User: What surface does this 94-residue minibinder cover on its target, a YbaK/aminoacyl-tRNA synthetase-associated domain-containing protein?

Target sequence: MFYVSEIRTTEPGSFKSPLQKKVYQVLGELKVPYKRVDTDEAITMEDCVLINRRLDMDMVKTLFLCNKKKTLFYLFITTDNKPFDTKKFCEQLNIPRVSFAPKELFEEILETKIGAATVYSVLHDWDKTIQVIFDKDVADTEYYGCSDGTTTGYMKVKTEDILNKILPYSKHKYKIIDI

Starting binder: MNYKLLAQMNREFLDTIEKAKKDPDPAYLDNFQVKLMSYMIQFPEEDADNLLYYAEQLDDLIQGEETELTYDEVAEKVQEYYDKYQQLYEESLQ

The two are predicted to dock like this:
């Protein structure tokens, strides 16, 4: 049976990674309210359904993309129910072709495992390597559901706090596209 | 472990390879890669790493880049994973 904890509004008692620790440190510093759960390792789509139900949210889909030279990186945040088309993505941004970032660069730059991609990786992106792109449907939704940088911790926050507190704190700008 | 799902993922990968070989349109691979990334944790770690590498090879093939593997070699490797998980699934029914 897949475990999902009761809803919590305080940080975990211990952290599984430096990124997870940084996430809760910054949320506390910026006074961003959140509802979170601890879980077993989330492996299946059914596991994600149980998490979404407990937090009353629709967790975003977070894709990590790069240019051919692997010198520019894009974190695209969209809804789970949309197909993705790199050609359409690039046309909307007026940029050259992108591909999915290789696993090694994904894990190095985002500081997460594949499966735990999260906007919070910007908190450790000192050189602003990551360009953050939101699907309009995500940006227009009141609540934002995501991983806390692990596959065992998930949260709901207000979308406006991601856009207006987290991203400016990390000195990252963002773009919104309609695809 | 859901062997039926893992076999189905590799069947979809094989279908994607065949479509791309006939018509190298990145759209075929884009949608498969989103799905593969979503299900990757369900594979044993070594298998997931190899399948990601094969997907990267396919992306380069579609773009017309020189690669270590041809379309047929990528298909052969993915077929081995399909056969592995299909056999495990069938054994699980006994």

Advisor: Its second and third helices lie across a surface made mostly of loops, where hydrophobic side chains mix with charged ones. Every structure and effect here comes from a computed model of the interface, not from measurement. Each design is compared with its parent, the best one so far.

User: In what direction, if any, would Q33F move binding?

Advisor: Downward, in the prediction. The binder's Gln33, in helix 2, rests against the target's Phe100, and phenylalanine does the same. Pairing aromatic rings sounds attractive, but it adds no new partner, and the contacts don't explain the loss.

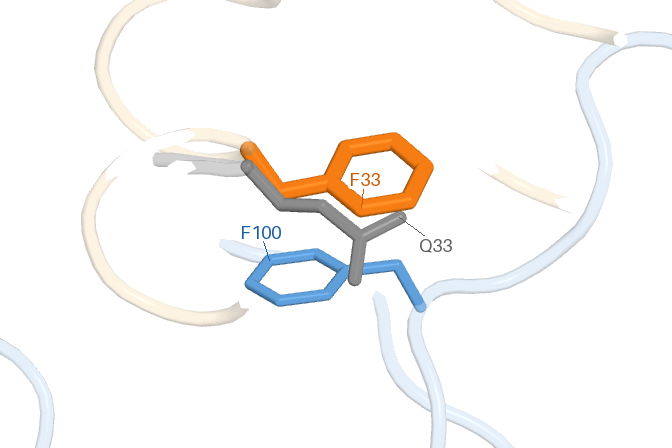
Q33F beside the target's Phe100, with the old side chain gray, the new one orange and target residues blue. These views use one predicted model apiece and draw its polar contacts as dashes; the text counts only contacts that most of the models share.

User: What's the likely effect of V34A?

Advisor: Likely a loss in binding. The binder's Val34 nestles among the target's Lys61, Leu63, Phe84 and Phe100. Alanine reaches only Leu63 and Phe100, probably leaving this largely hydrophobic pocket underfilled.

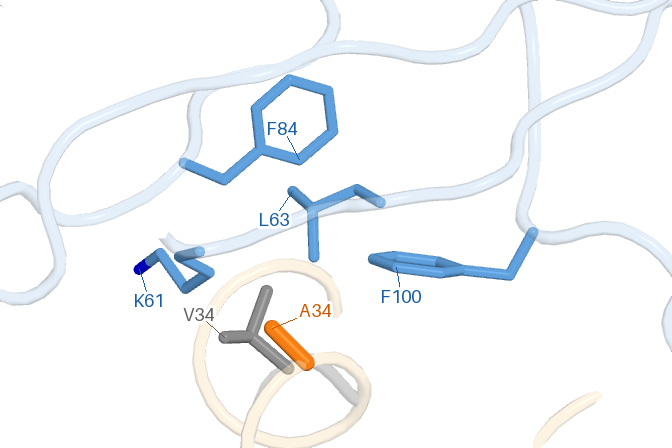
V34A with the target's Lys61, Leu63, Phe84 and Phe100.

User: Would Q63K be worth keeping?

Advisor: No, predicted binding declines. The binder's Gln63, in helix 3, lies against the target's Arg97. Lysine keeps that contact and adds a hydrogen bond to the target's Ser99, but placing a positive charge beside arginine may cost more.

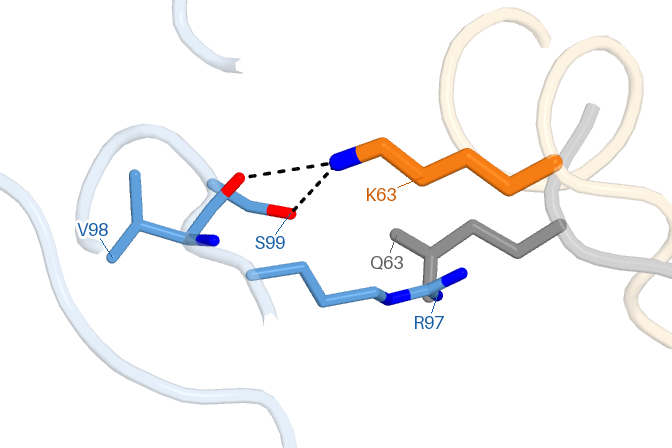
Q63K near the target's Arg97, Val98 and Ser99.

User: Does E56M leave the target bound more firmly than the parent does?

Advisor: No, about as firmly in the model. Glutamate and methionine at this helix 3 position both touch the target's Pro102, so the charge seems dispensable.

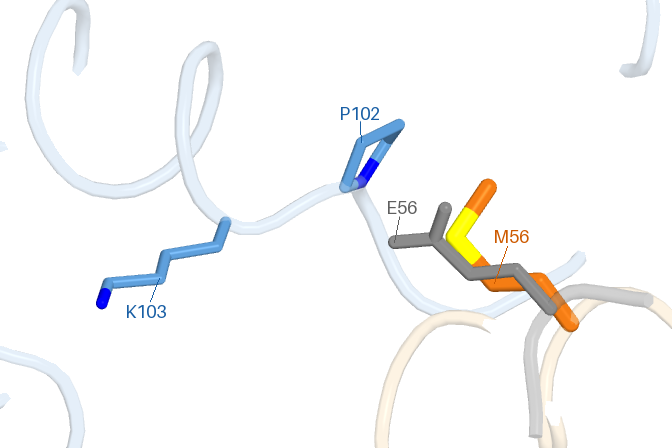
E56M beside the target's Pro102 and Lys103.

User: What's Q63E likely to do to binding?

Advisor: Likely very little. Glutamate keeps glutamine's contact with the target's Arg97 and adds a salt bridge to it, as does the binder's Asp30. However, Asp30 loses its hydrogen bond to the backbone of the target's Thr86, so the changes may cancel. The parent stays.

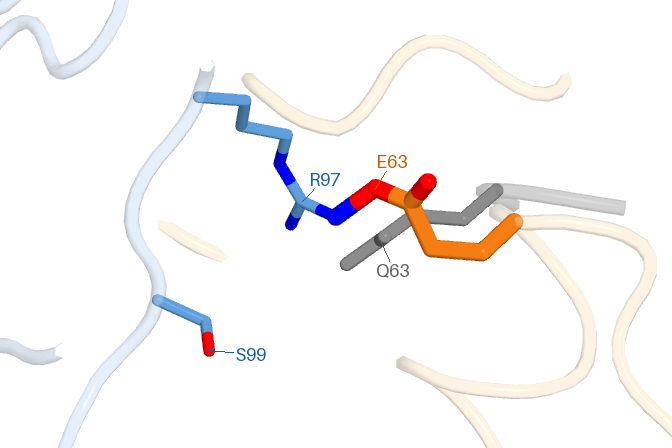
Q63E with the target's Arg97 and Ser99.

User: Is binding lost with V34E, I41M, E45D and D59E together?

Advisor: Yes, predicted binding declines. The binder's Glu34 forms a salt bridge with the target's Lys61 and a hydrogen bond to Phe84's backbone, but gives up valine's contacts with Leu63 and Phe100. The binder's Met41 extends to the target's Gly115 and Thr151, position 45 still only grazes Lys103, and Glu59 adds a salt bridge to Arg97. A charge in the hydrophobic pocket is a plausible culprit, though no mutation is isolated.

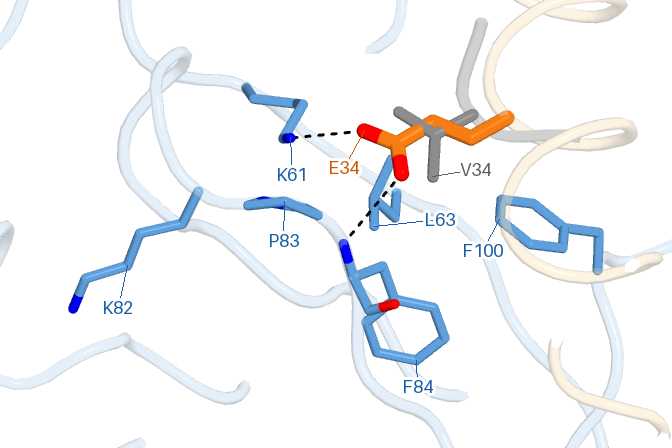
V34E among the target's Lys61, Leu63, Phe84 and Phe100.

User: Which way would I41V move binding?

Advisor: Neither way; the prediction stays about level. The binder's Ile41, in helix 2, touches the target's Glu41 and Ile43. The smaller valine keeps only Ile43, suggesting that this hydrophobic contact suffices. The parent retains isoleucine.

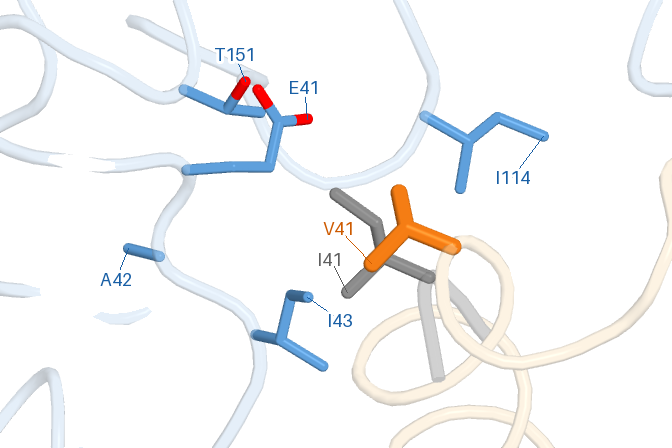
I41V near the target's Glu41, Ala42 and Ile43.

User: What's the likely effect of Q42N?

Advisor: Likely a gain in binding, so Asn42 joins the parent. The binder's Gln42 leans on the target's Ile43 and hydrogen-bonds to its backbone. Asparagine keeps only the bond, while the binder's Glu56 leaves the target's Pro102. The shorter amide may hold that bond with less flexibility, but the contacts alone don't account for the gain.

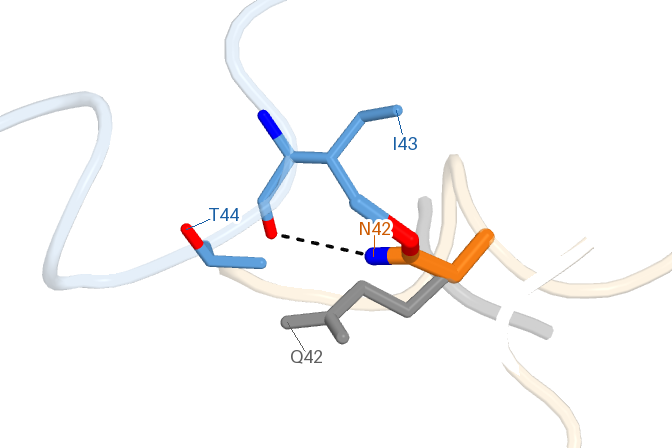
Q42N beside the target's Ile43 and Thr44.

User: Would M37Q be worth adopting?

Advisor: Yes, predicted binding improves, and it is carried forward. Methionine and glutamine at this helix 2 position both sit against the target's Phe100 and Ile114. Perhaps a polar tip suits a partly exposed spot, though the partners are unchanged.

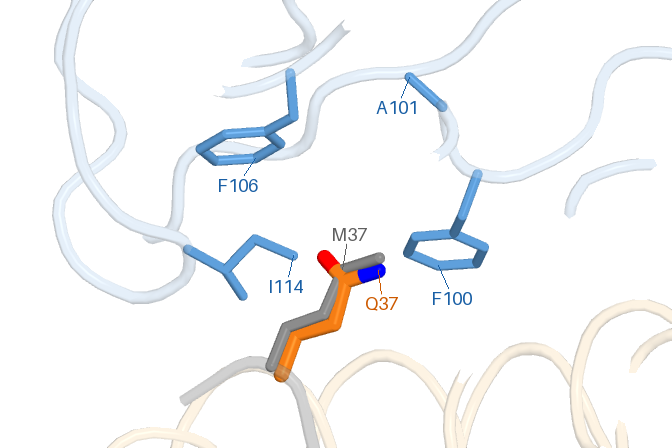
M37Q with the target's Phe100, Ala101, Phe106 and Ile114.

User: Do T16V, Q33H and D59E together hold the target more firmly?

Advisor: No, far less firmly in the model. The binder's position 16 makes no lasting contact, and His33 touches the target's Phe100 as glutamine did. In this parent, Asp59 pairs with the target's Arg97 and hydrogen-bonds to Ser99; Glu59 loses both bonds, instead touching Ser99 and bonding to Phe100's backbone. The binder's Glu45 and Asp60 also lose salt bridges to the target's Lys103 and Arg97, respectively. Despite new contacts elsewhere, including one to the target's Lys87, this disruption may explain the drop, with the blame unassigned.

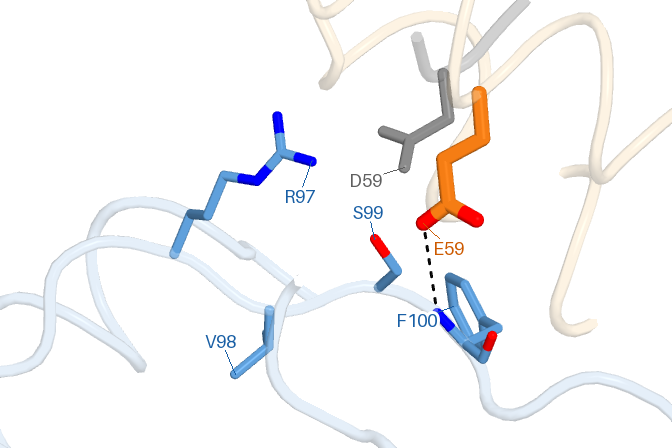
D59E with the target's Arg97, Val98, Ser99 and Phe100.

User: What's Q57E likely to do?

Advisor: Likely diminish binding. Neither residue at this helix 3 position keeps contact with the target. The binder's Tyr39 newly touches the target's Thr44, which doesn't explain the decline.

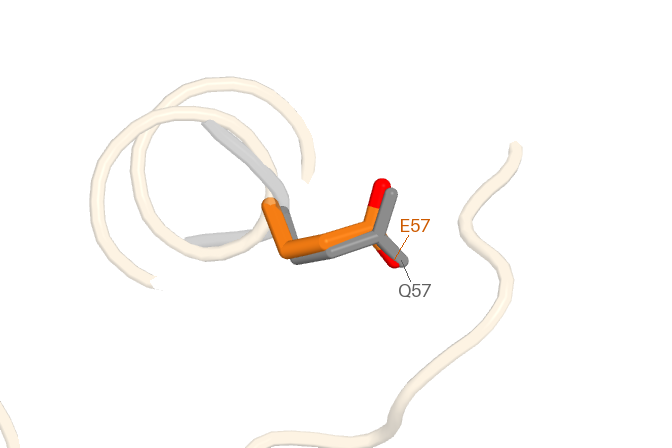
Q57E, with no target residue close enough to draw.

User: Is binding lost with I17V, Q63W and E65D?

Advisor: No, a gain is predicted, and all three enter the parent. The binder's position 17 stays clear of the target. Trp63 replaces glutamine against the target's Arg97, where a broad ring could suit the flat, charged group. Asp65, in a binder loop, preserves glutamate's salt bridges to the target's Lys68 and Arg97. The binder's Tyr39 also gains contact with the target's Thr44 and a hydrogen bond to Met45's backbone, and Asn42 settles against Ile43. No single mutation can take the credit.

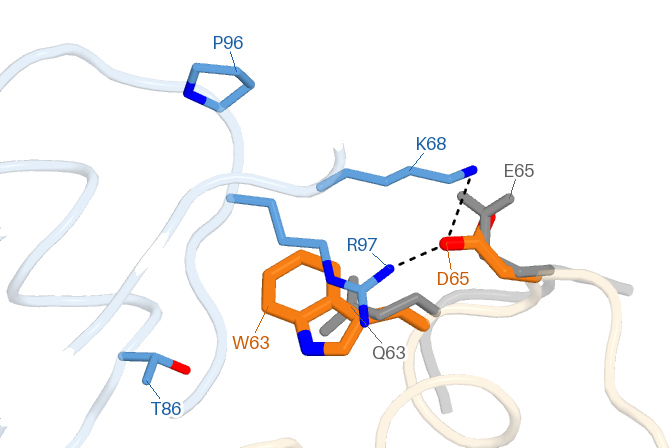
Q63W and E65D with the target's Lys68, Thr86, Pro96 and Arg97.

User: In what direction would Y53R move binding?

Advisor: Downward, by prediction. Neither side chain at this helix 3 position has a lasting target contact. Tyrosine might support the binder's own fold, but the interface offers no explanation.

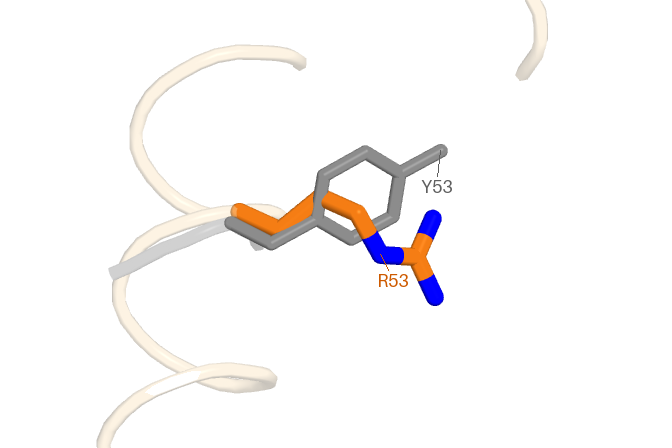
Y53R, with no target residue near enough to show.

User: What's the likely effect of P26Q, I41K and D65Q?

Advisor: Likely a large loss in binding. The binder's position 26 only brushes the target either way. Lys41 keeps isoleucine's contact with the target's Ile43, reaches Thr151 and bonds to Ala42's backbone, but brings charge to a hydrophobic contact. Gln65 hydrogen-bonds to the target's Lys68, forfeiting the salt bridges to Lys68 and Arg97. The binder's Gln37 also leaves the target's Phe100 as Asp30 meets it. The lost salt bridges are plausible contributors, though the effects can't be separated.

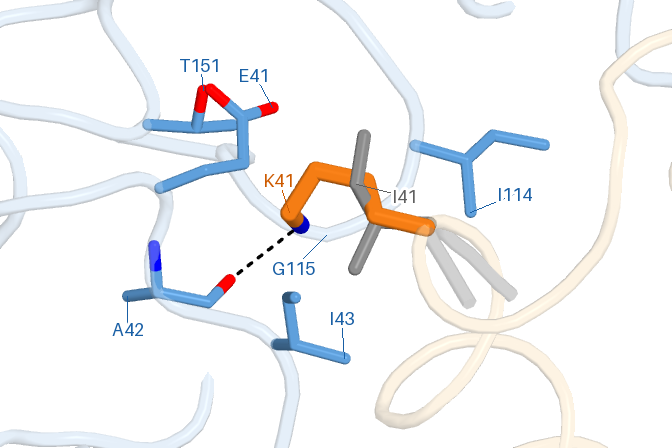
I41K with the target's Glu41, Ala42, Ile43 and Thr151.

User: Would Q8E, A27L, Y28R and S38A be worth keeping?

Advisor: Yes, predicted binding improves, and they are kept. The binder's positions 8 and 28 have no lasting target contact before or after. Leu27 offers more surface than alanine against the target's Asp85, and Ala38 skims the target's Met45, which serine didn't. A snugger fit or a steadier helix 2 could help, but neither is established.

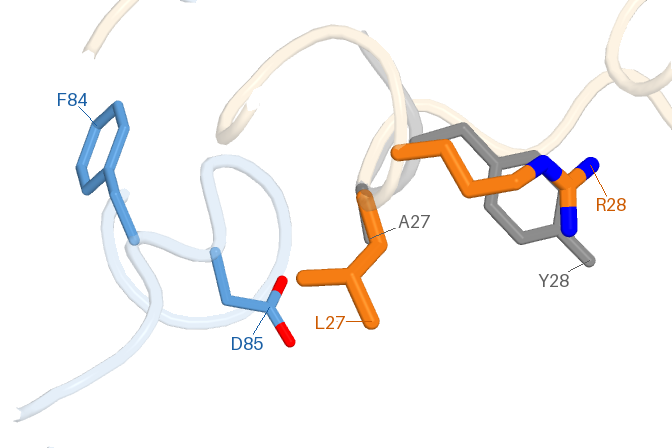
A27L and Y28R near the target's Phe84 and Asp85.

User: Which design comes out best?

Advisor: That one, with a confidently modelled interface and far better predicted binding than the start. It carries Q8E, I17V, A27L, Y28R, M37Q, S38A, Q42N, Q63W and E65D.

Its sequence: MNYKLLAEMNREFLDTVEKAKKDPDPLRLDNFQVKLQAYMINFPEEDADNLLYYAEQLDDLIWGDETELTYDEVAEKVQEYYDKYQQLYEESLQ

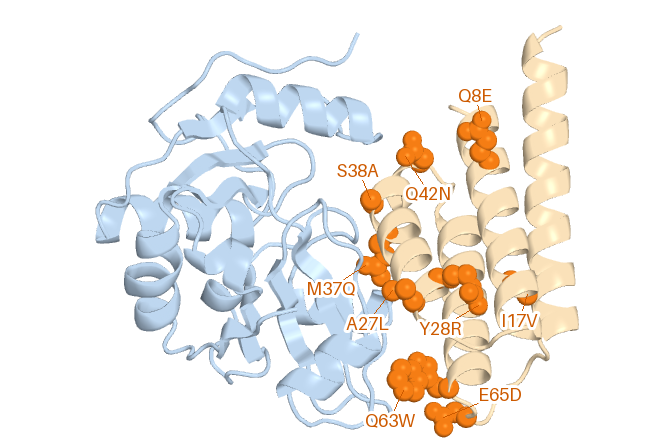
The final complex, with the target pale blue, the binder pale orange and side chains that differ from the start as orange spheres.

User: What does this target want from a binder?

Advisor: The predictions favor a hydrophobic center with polar support. On binder helix 2, Val34 fills the target's pocket around Leu63, Phe84 and Phe100, flanked by glutamines at 33 and 37. Isoleucine or valine at binder position 41 covers the target's Ile43, while the binder's Asp30, Asn31, Tyr39 and Asn42 hydrogen-bond to target backbone.

Acidic binder residues meet the target's positive charges: Glu45 and Asp49 at Lys103, Asp59 and Asp60 at Arg97, and Asp65 at Lys68 and Arg97. The binder's Trp63 and Leu27 belong to favored combinations, without individual proof.

The predictions disfavor shrinking binder position 34, phenylalanine at 33, lysine at 63, and Q57E or Y53R despite their lack of target contact. Charge at 34 or 41, lengthening Asp59 and neutralizing Asp65 are also suspect, though each appears only alongside other mutations.